Engineer: The target is a bacterial protein-tyrosine-phosphatase: MNKIKILFVCHGNICRSPMAEAVMKKIAEDAGKSDMFEISSAAVSSEAAGCSVHPLANKMLKKHGISSFSHIACQMSTDDYSHYDRILVMDESNMRRVMTMTGNDPSGKISMLNEIEIDDPWYTNDFETAYEQIESGCKALFDNLMKELELKDASEGI

The starting design is a 66-residue minibinder: QSDEEFIRLIRERAERMSEEGVPYEEVKKELIRLYNEYIAKGLIDDELMYVLFEILKELRKKYRRR

The predicted pose of the binder on its target:
């Protein structure tokens, strides 16, 4: 059970963070690395807790070959902060909320998924751009995690 | 028929529960439960989730005036 534990966080956990969870799971699966990861998602807000994934987010996932994903929105807890190794947020508003919720990230595990803020498609109605930015961020995250494992292996050999 | 009927159902359910004194958070849970059941039938309307959250927003305003 030495999995890398990753939590994706957005405002409501119905659009962006569920898409990120699904995309990262597919990236890991395609690389034959599913067993290395525990991947989930949550919200900073309780507004949508209990709600299923936004239909347009599911349509976008299906368009990109991810057709068997389901998720029920939930608010991030203090137990979640302790449990996960990496926490990825979508925009600066998410970052401010998780910093408040976690007491300013004492473990240093919270970062932006993408260098460019991923706007909320609830308001933009642009699920395609959000998906593309999420996929780019998830690919970079995956690549960085693989590099970290390689560097750790090399360091241990010294 | 089905989306319009569903919207009427959740508006009526919210009004009835509110008149019975049910707390806002419990009404919200019930409406979300009904929504999840409805969309599980595979009859997807892109706009329905926005309608649900507009109903919840208006309901919360009503509770705050009490």
């Amino acid at each position: 059970m030495n999995k890398i534990k990753i939590l994706f966080v957005c405002h409501g956990n119905i659009c962006r963070s569920p898409m990120a969870e699904a995309v990262m799971k597919k990236i890991a699966e395609d690389a034959g690395k599913s067993d290395m990861f525990e991947i989930s998602s949550a919200a900073v807000s309780s507004e949508a807790a209990g709600c299923s994934v936004h239909p347009l987010a599911n349509k976008m996932l299906k368009k990109h070959g991810i057709s068997s994903f389901s998720h029920i929105a939930c608010q991030m807890s203090t137990d979640d902060y302790s449990h996960y190794d990496r926490i990825l947020v979508m925009d600066e508003s998410n970052m401010r909320r998780v910093m408040t919720m976690t007491g300013n990230d004492p473990s240093g595990k919270i970062s932006m998924l993408n260098e460019i803020e991923i706007d909320d498609p609830w308001y933009t109605n642009d699920f395609e751009t959000a998906y593309e930015q999420i996929e780019s961020g998830c690919k970079a995250l995956f690549d960085n995690l693989m590099k970290e494992l390689e560097l750790k292996d090399a360091s241990e050999g010294i | 028929q089905s989306d319009e009927e569903f919207i009427r159902l959740i508006r009526e359910r919210a009004e009835r529960m509110s008149e019975e004194g049910v707390p806002y958070e419990e009404v919200k849970k019930e409406l979300i439960r009904l929504y999840n059941e409805y969309i599980a039938k595979g009859l997807i309307d892109d706009e329905l989730m926005y309608v649900l959250f507009e109903i919840l927003k208006e309901l919360r305003k009503k509770y705050r005036r009490r």

Where do they meet?

Analyst: Binder helix 2 lies along the target loop from S46 to S52, while helix 3 faces target I14, H54, L56 and W122. Every structure and binding outcome here is a prediction, with no experimental measurement behind it.

Engineer: Is the variant with D46S and M49L expected to bind the target worse?

Analyst: No, about equally, so the starting design stays. In helix 3, serine touches target L56 as aspartate does. Leucine keeps methionine's contacts with target H54 and W122 but loses I14, and binder F53 leaves target C51, with no evident net cost.

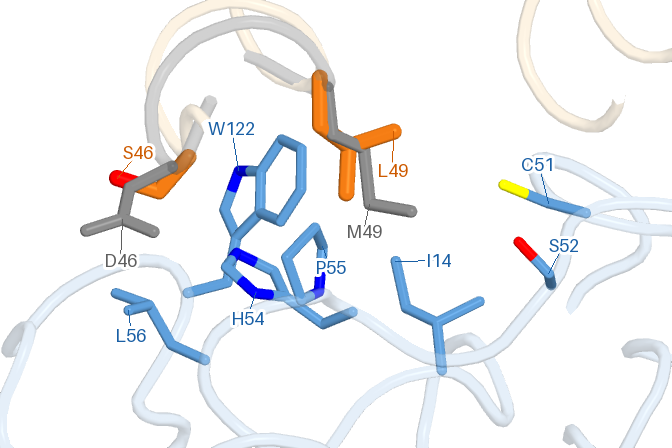
M49L and D46S near target H54, L56 and W122, with old side chains gray, new ones orange and target residues blue. The close-ups each come from a single predicted structure, whose polar contacts are dashed; the discussion ignores those that don't recur across predictions.

Engineer: Predict the effect of Y35I with I39Q on complex formation.

Analyst: It is predicted to be strongly disfavoured, with no reliable placement of the binder. In helix 2, Y35 rests against target C51 and I39 grazes target S52. Isoleucine may lack the ring's reach, though the polar glutamine could also be responsible.

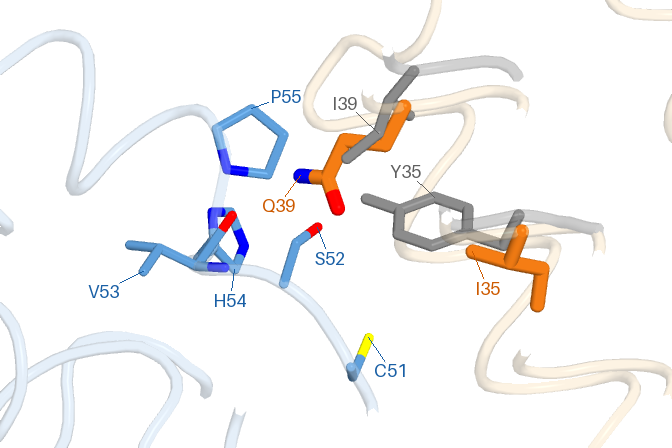
Y35I and I39Q near target C51 and S52, laid onto the earlier pose.

Engineer: Is the Y35L, D45N, F53I variant a weaker or stronger partner?

Analyst: Much weaker in the prediction, and its position is uncertain. Loop residue D45 has no lasting target contact, but F53 in helix 3 spans target A48, C51 and W122. Losing that ring along with Y35 plausibly strips away too much nonpolar surface.

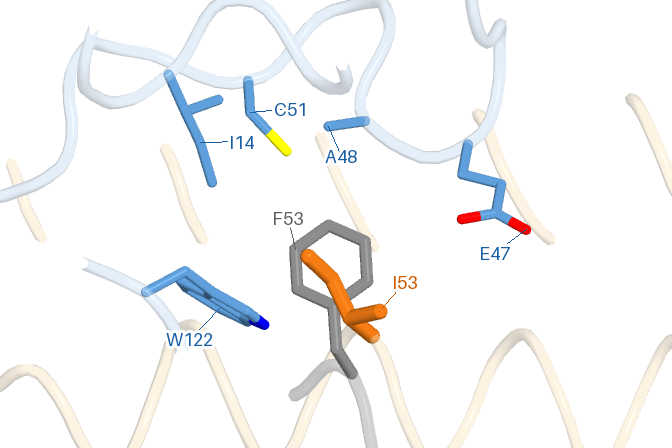
F53I beside target A48, C51 and W122.

Engineer: Is the D46E, M49R, Y50N variant worth synthesizing for tighter predicted binding?

Analyst: No, it is expected to bind far worse, and no convincing complex emerges. Arginine brings charge where M49 meets target I14, H54 and W122. Asparagine replaces a tyrosine that hydrogen-bonds to H54 and leans on W122. Either could hurt, as could the longer acid beside target L56.

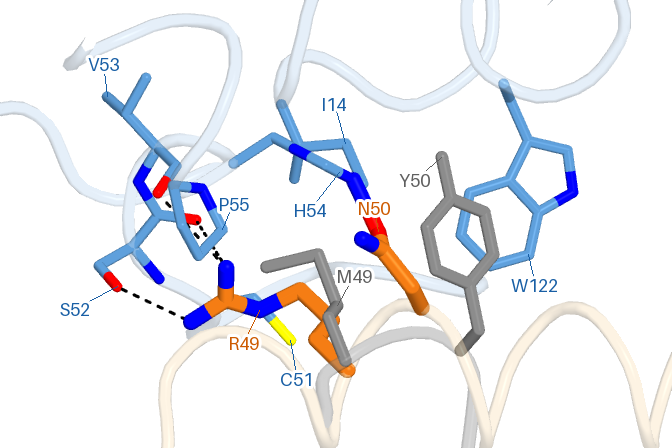
M49R and Y50N near target I14, H54 and W122.

Engineer: What do L43E and M49L do to binding?

Analyst: They strengthen predicted binding, making this the best design so far. L49 again holds target H54 and W122 without I14, and binder F53 again leaves target C51. Loop position 43 has no steady contact with either side chain, so the contacts don't explain the gain.

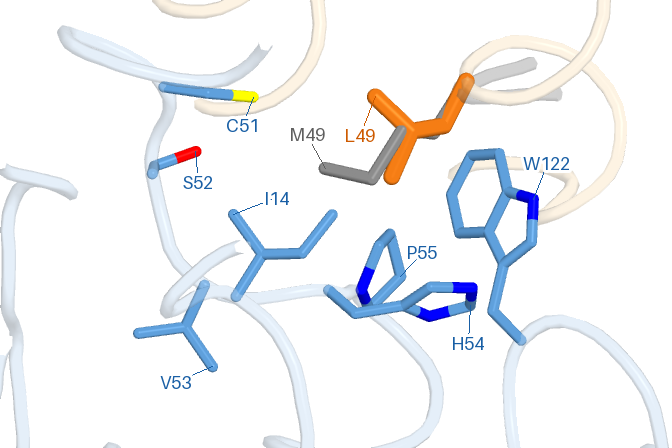
M49L near target I14, H54 and W122.

Engineer: Is the K28L, N36P variant predicted to bind worse than that?

Analyst: Yes, far worse, with no settled binding position predicted. Binder K28 hydrogen-bonds to the backbone of target S46, and binder N36 to the backbones of target G50 and S52 and to the serine itself. Neither new side chain can form those bonds, and proline may also distort helix 2.

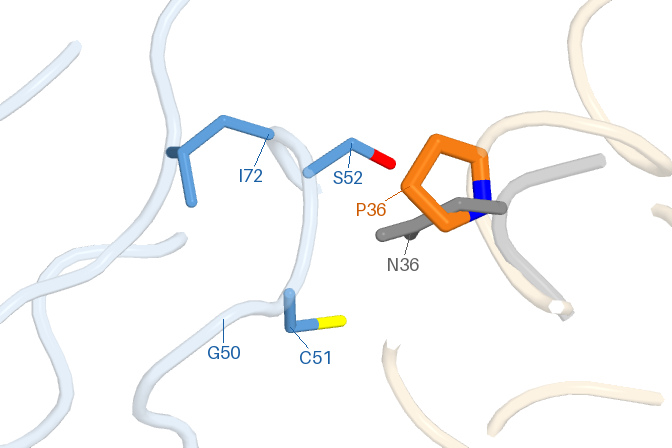
N36P near target G50, C51 and S52, laid onto the earlier pose.

Engineer: Predict how I32M with D46I affects complex formation.

Analyst: It is predicted to be heavily disfavoured, leaving the arrangement unresolved. I32 in helix 2 sits against target G50 and C51, where flexible methionine may fit less snugly. Alternatively, bulky isoleucine at binder position 46 may crowd target L56.

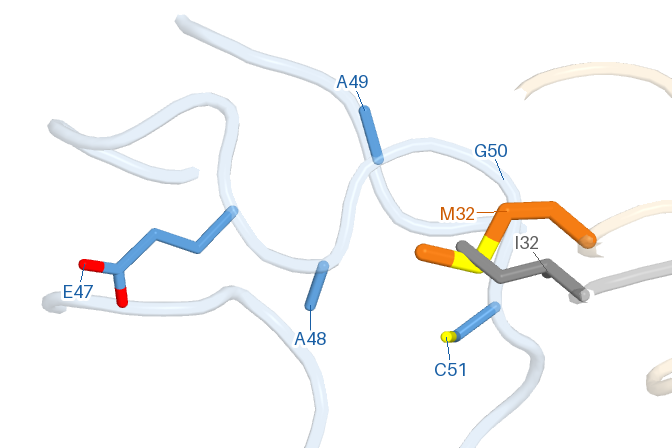
I32M beside target G50 and C51.

Engineer: Does L48V make a weaker or stronger partner?

Analyst: Stronger, as modelled, and it joins the best design so far. Neither leucine nor valine at this helix 3 position keeps contact with the target. A change in the binder's own packing is possible, but the interface offers no explanation.

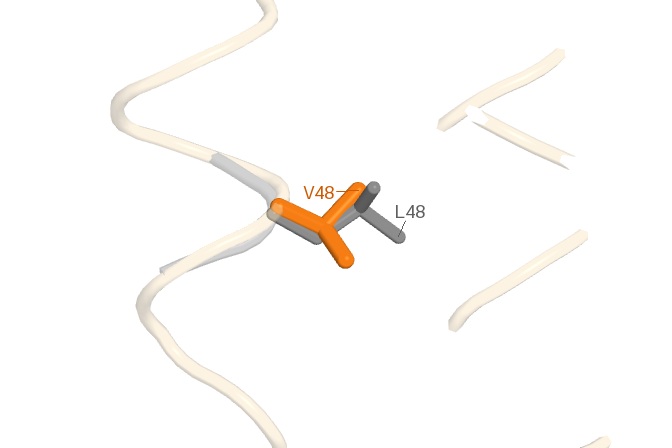
L48V, with no target residue close enough to draw.

Engineer: Would F53V be worth making if my goal is tighter predicted binding?

Analyst: No, it is predicted to bind far worse. Phenylalanine bridges target A48 and W122, whereas valine reaches only W122, and binder Y35 loses target C51. Binder K28 gains a hydrogen bond to the backbone of target E47, evidently without compensating. This lone replacement suggests that position 53 needs the ring's reach.

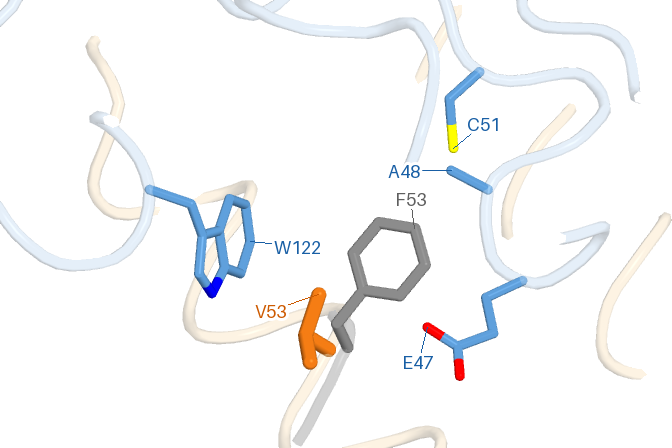
F53V near target A48, C51 and W122.

Engineer: What do I44V and D46S do to binding?

Analyst: They strengthen it in the prediction, and both carry forward. The shorter valine in the binder's loop gives up target P55, while position 46 trades target H54 for P55 and keeps L56. A small, uncharged residue may suit that nonpolar patch, although D46S brings no gain in its earlier pairing with M49L.

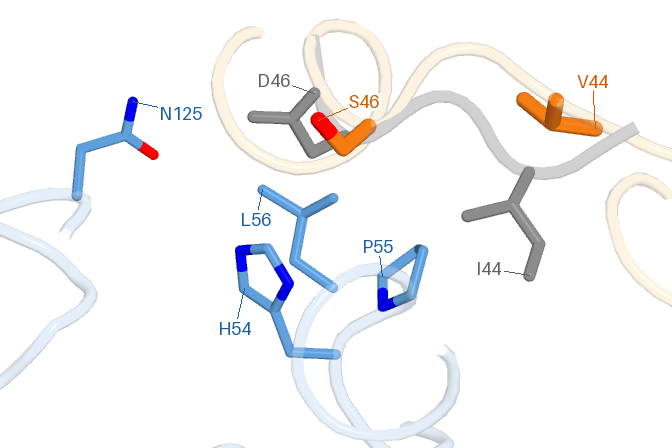
D46S and I44V near target H54, P55 and L56.

Engineer: Is the S46D, L49F variant expected to bind worse?

Analyst: Yes, far worse. Aspartate forms a salt bridge with target K59 and keeps P55 but loses L56. Phenylalanine adds target I14, C51 and P55 to leucine's H54 and W122. Despite the extra contacts, the ring may be too large for the space, or the returning charge may be unwelcome.

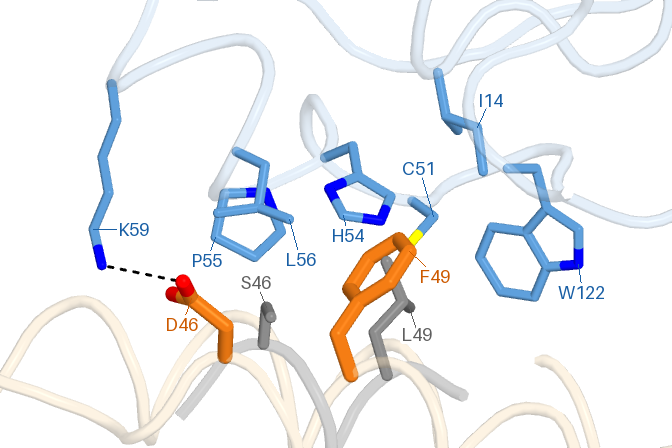
L49F and S46D near target H54, P55, L56, K59 and W122.

Engineer: Predict the outcome of Y50F for complex formation.

Analyst: It is predicted to be disfavoured. Tyrosine hydrogen-bonds to target H54 and lies against both H54 and W122, while phenylalanine only brushes W122. Binder S46 also loses target P55, though binder K28 gains the target E47 backbone bond. Since only a hydroxyl is removed, that group probably holds the ring in place.

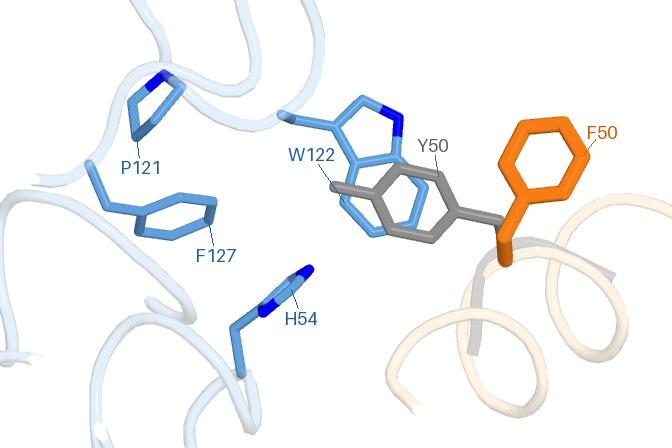
Y50F near target H54, P121 and W122.

Engineer: Is the I32F, S46A, L49V variant a weaker or stronger partner?

Analyst: Stronger, the prediction suggests, so it becomes the best design so far. F32 extends isoleucine's coverage of target G50 and C51 to A48 and A49, small residues that could accommodate a flat ring. Binder A46 keeps target L56 but drops P55, which V49 picks up alongside H54 and W122. Binder F53 gains target I14, and binder K28 bonds to the target E47 backbone. No single replacement can take the credit.

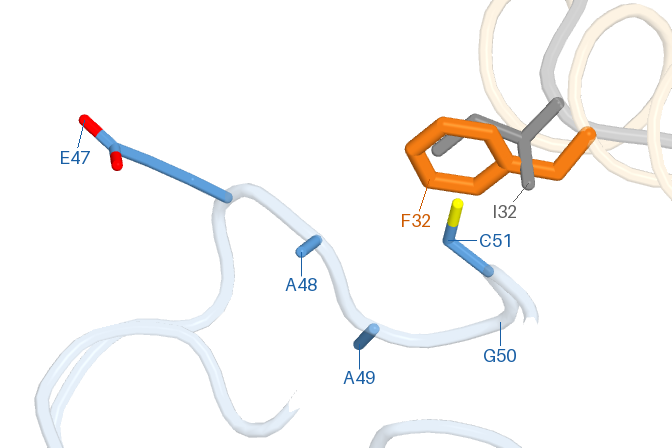
I32F beside target A48, A49, G50 and C51.

Engineer: Is V49W with Y50F worth synthesizing for tighter predicted binding?

Analyst: No, its modelled binding is far worse. Tryptophan adds target I14 to valine's contacts, while binder F53 loses I14. F50 still touches target H54 but loses the hydrogen bond and W122. Y50F is already predicted to hurt alone, and crowding at position 49 may compound that.

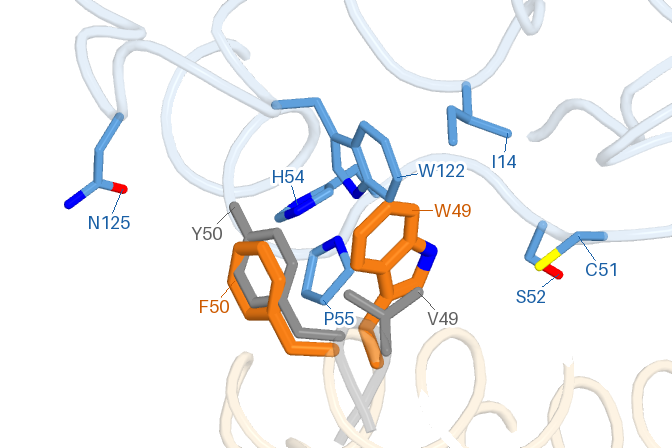
V49W and Y50F near target I14, H54 and W122.

Engineer: What do F32S, N36E and F53E do to binding?

Analyst: They sharply weaken predicted binding, and no dependable complex forms. Both rings covering target A48 and C51 give way to polar groups. Glutamate also cannot donate hydrogen bonds to the target loop's backbone as N36 can. Any of these losses could matter.

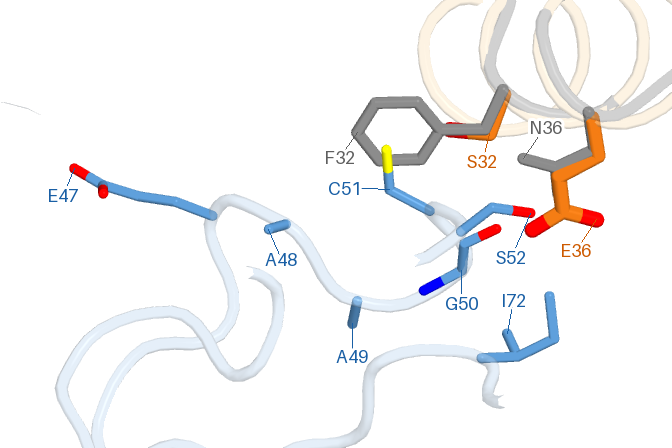
F32S and N36E along target A48 to S52, laid onto the earlier pose.

Engineer: Is the Y35E, A46S variant predicted to bind worse?

Analyst: Yes, far worse, with the binder's placement in doubt. Serine at position 46, beside target L56, is tolerated in earlier designs. Suspicion therefore falls on swapping the Y35 ring against target C51 for a charged group, though this variant doesn't isolate it.

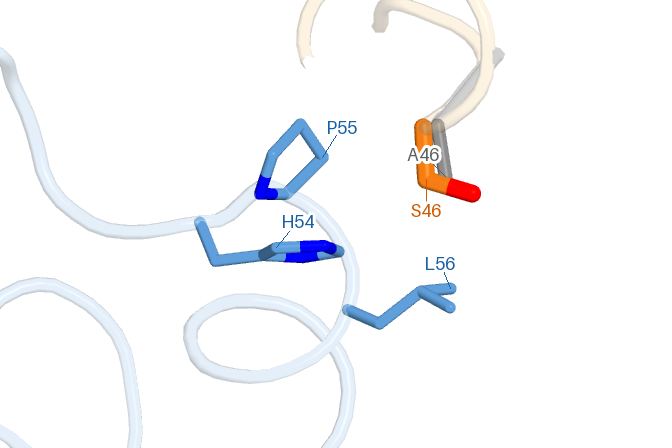
A46S near target H54, P55 and L56, laid onto the earlier pose.

Engineer: Predict what A46T with V49A does to complex formation.

Analyst: It is predicted to be strongly disfavoured. Threonine adds target H54 to L56, but alanine at binder position 49 loses target H54 and P55, keeping only W122. Binder K28 also loses its bond to target E47. Alanine may leave a gap, or branched threonine may fit poorly.

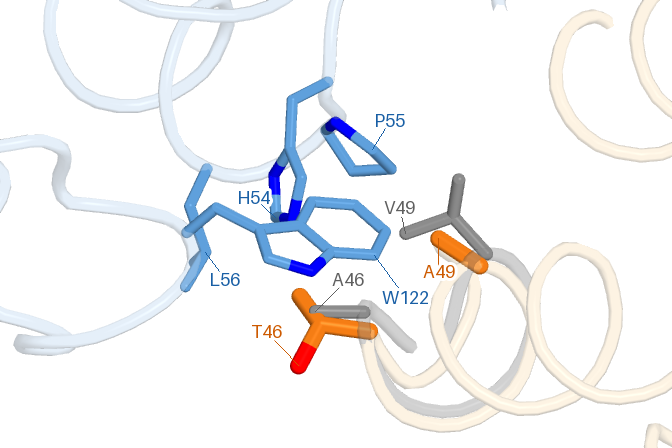
V49A and A46T near target H54, P55, L56 and W122.

Engineer: Does N36V with A46G give a weaker or stronger partner?

Analyst: Much weaker, as modelled, with no trustworthy fit. Valine cannot reproduce the hydrogen bonds from N36 to target G50 and S52. Glycine removes the methyl group touching target L56 and may loosen helix 3, so the blame cannot be divided.

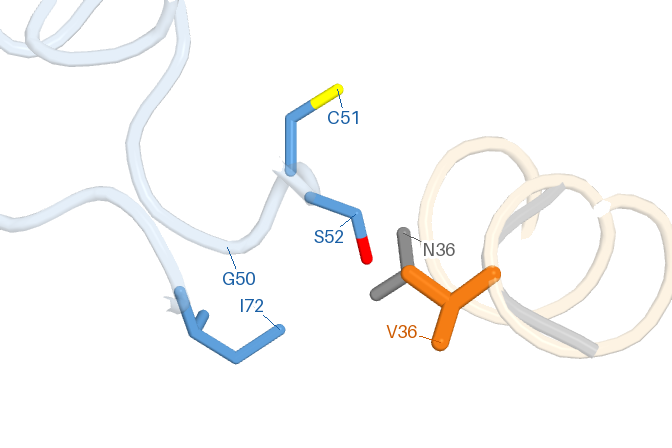
N36V near target G50 and S52, laid onto the earlier pose.

Engineer: Is Y35F with I39L worth making for tighter predicted binding?

Analyst: No, it is expected to bind far worse. F35 has no steady hold on target C51, despite keeping the ring. L39 reaches target P55, whereas isoleucine only skims S52 and V53, and binder K28 loses its bond to target E47. The missing hydroxyl or the reshaped side chain at 39 may shift helix 2.

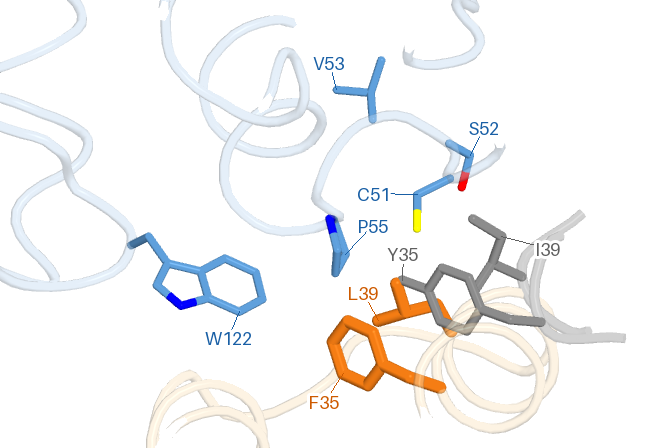
I39L and Y35F near target C51, S52, V53 and P55.

Engineer: Which design is best overall?

Analyst: The one carrying I32F, L43E, I44V, D46A, L48V and M49V: QSDEEFIRLIRERAERMSEEGVPYEEVKKELFRLYNEYIAKGEVDAEVVYVLFEILKELRKKYRRR

It is predicted to bind far better than the starting design, with a confidently modelled interface.

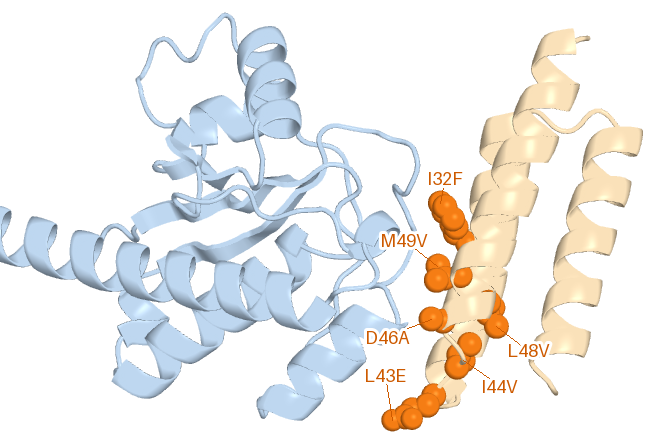
The whole final complex, with the target pale blue, the binder pale orange and side chains that differ from the start as orange spheres.

Engineer: What does this target want from a binder?

Analyst: On helix 2, the predictions favor hydrogen-bond donors for the target loop's backbone: K28 for target S46 and E47, and N36 for target G50 and S52. They also favor F32 across target A48 to C51, and Y35 against C51. All these positions are tested only in combinations.

On helix 3, single replacements give the clearest support for F53, spanning target I14, A48, C51 and W122, and for Y50, bonded to target H54. Position 49 seems to suit a medium-sized aliphatic residue against target H54, P55 and W122, and position 46 a small one, alanine or serine, beside target L56. E43, V44 and V48 belong to the favored design without steady target contacts.

The predictions argue against shrinking F53, removing either tyrosine's hydroxyl, or replacing N36. Variants with an aromatic, charged or tiny residue at 49 all fare poorly, though always alongside other replacements. Extra contacts, even a salt bridge, do not guarantee stronger predicted binding.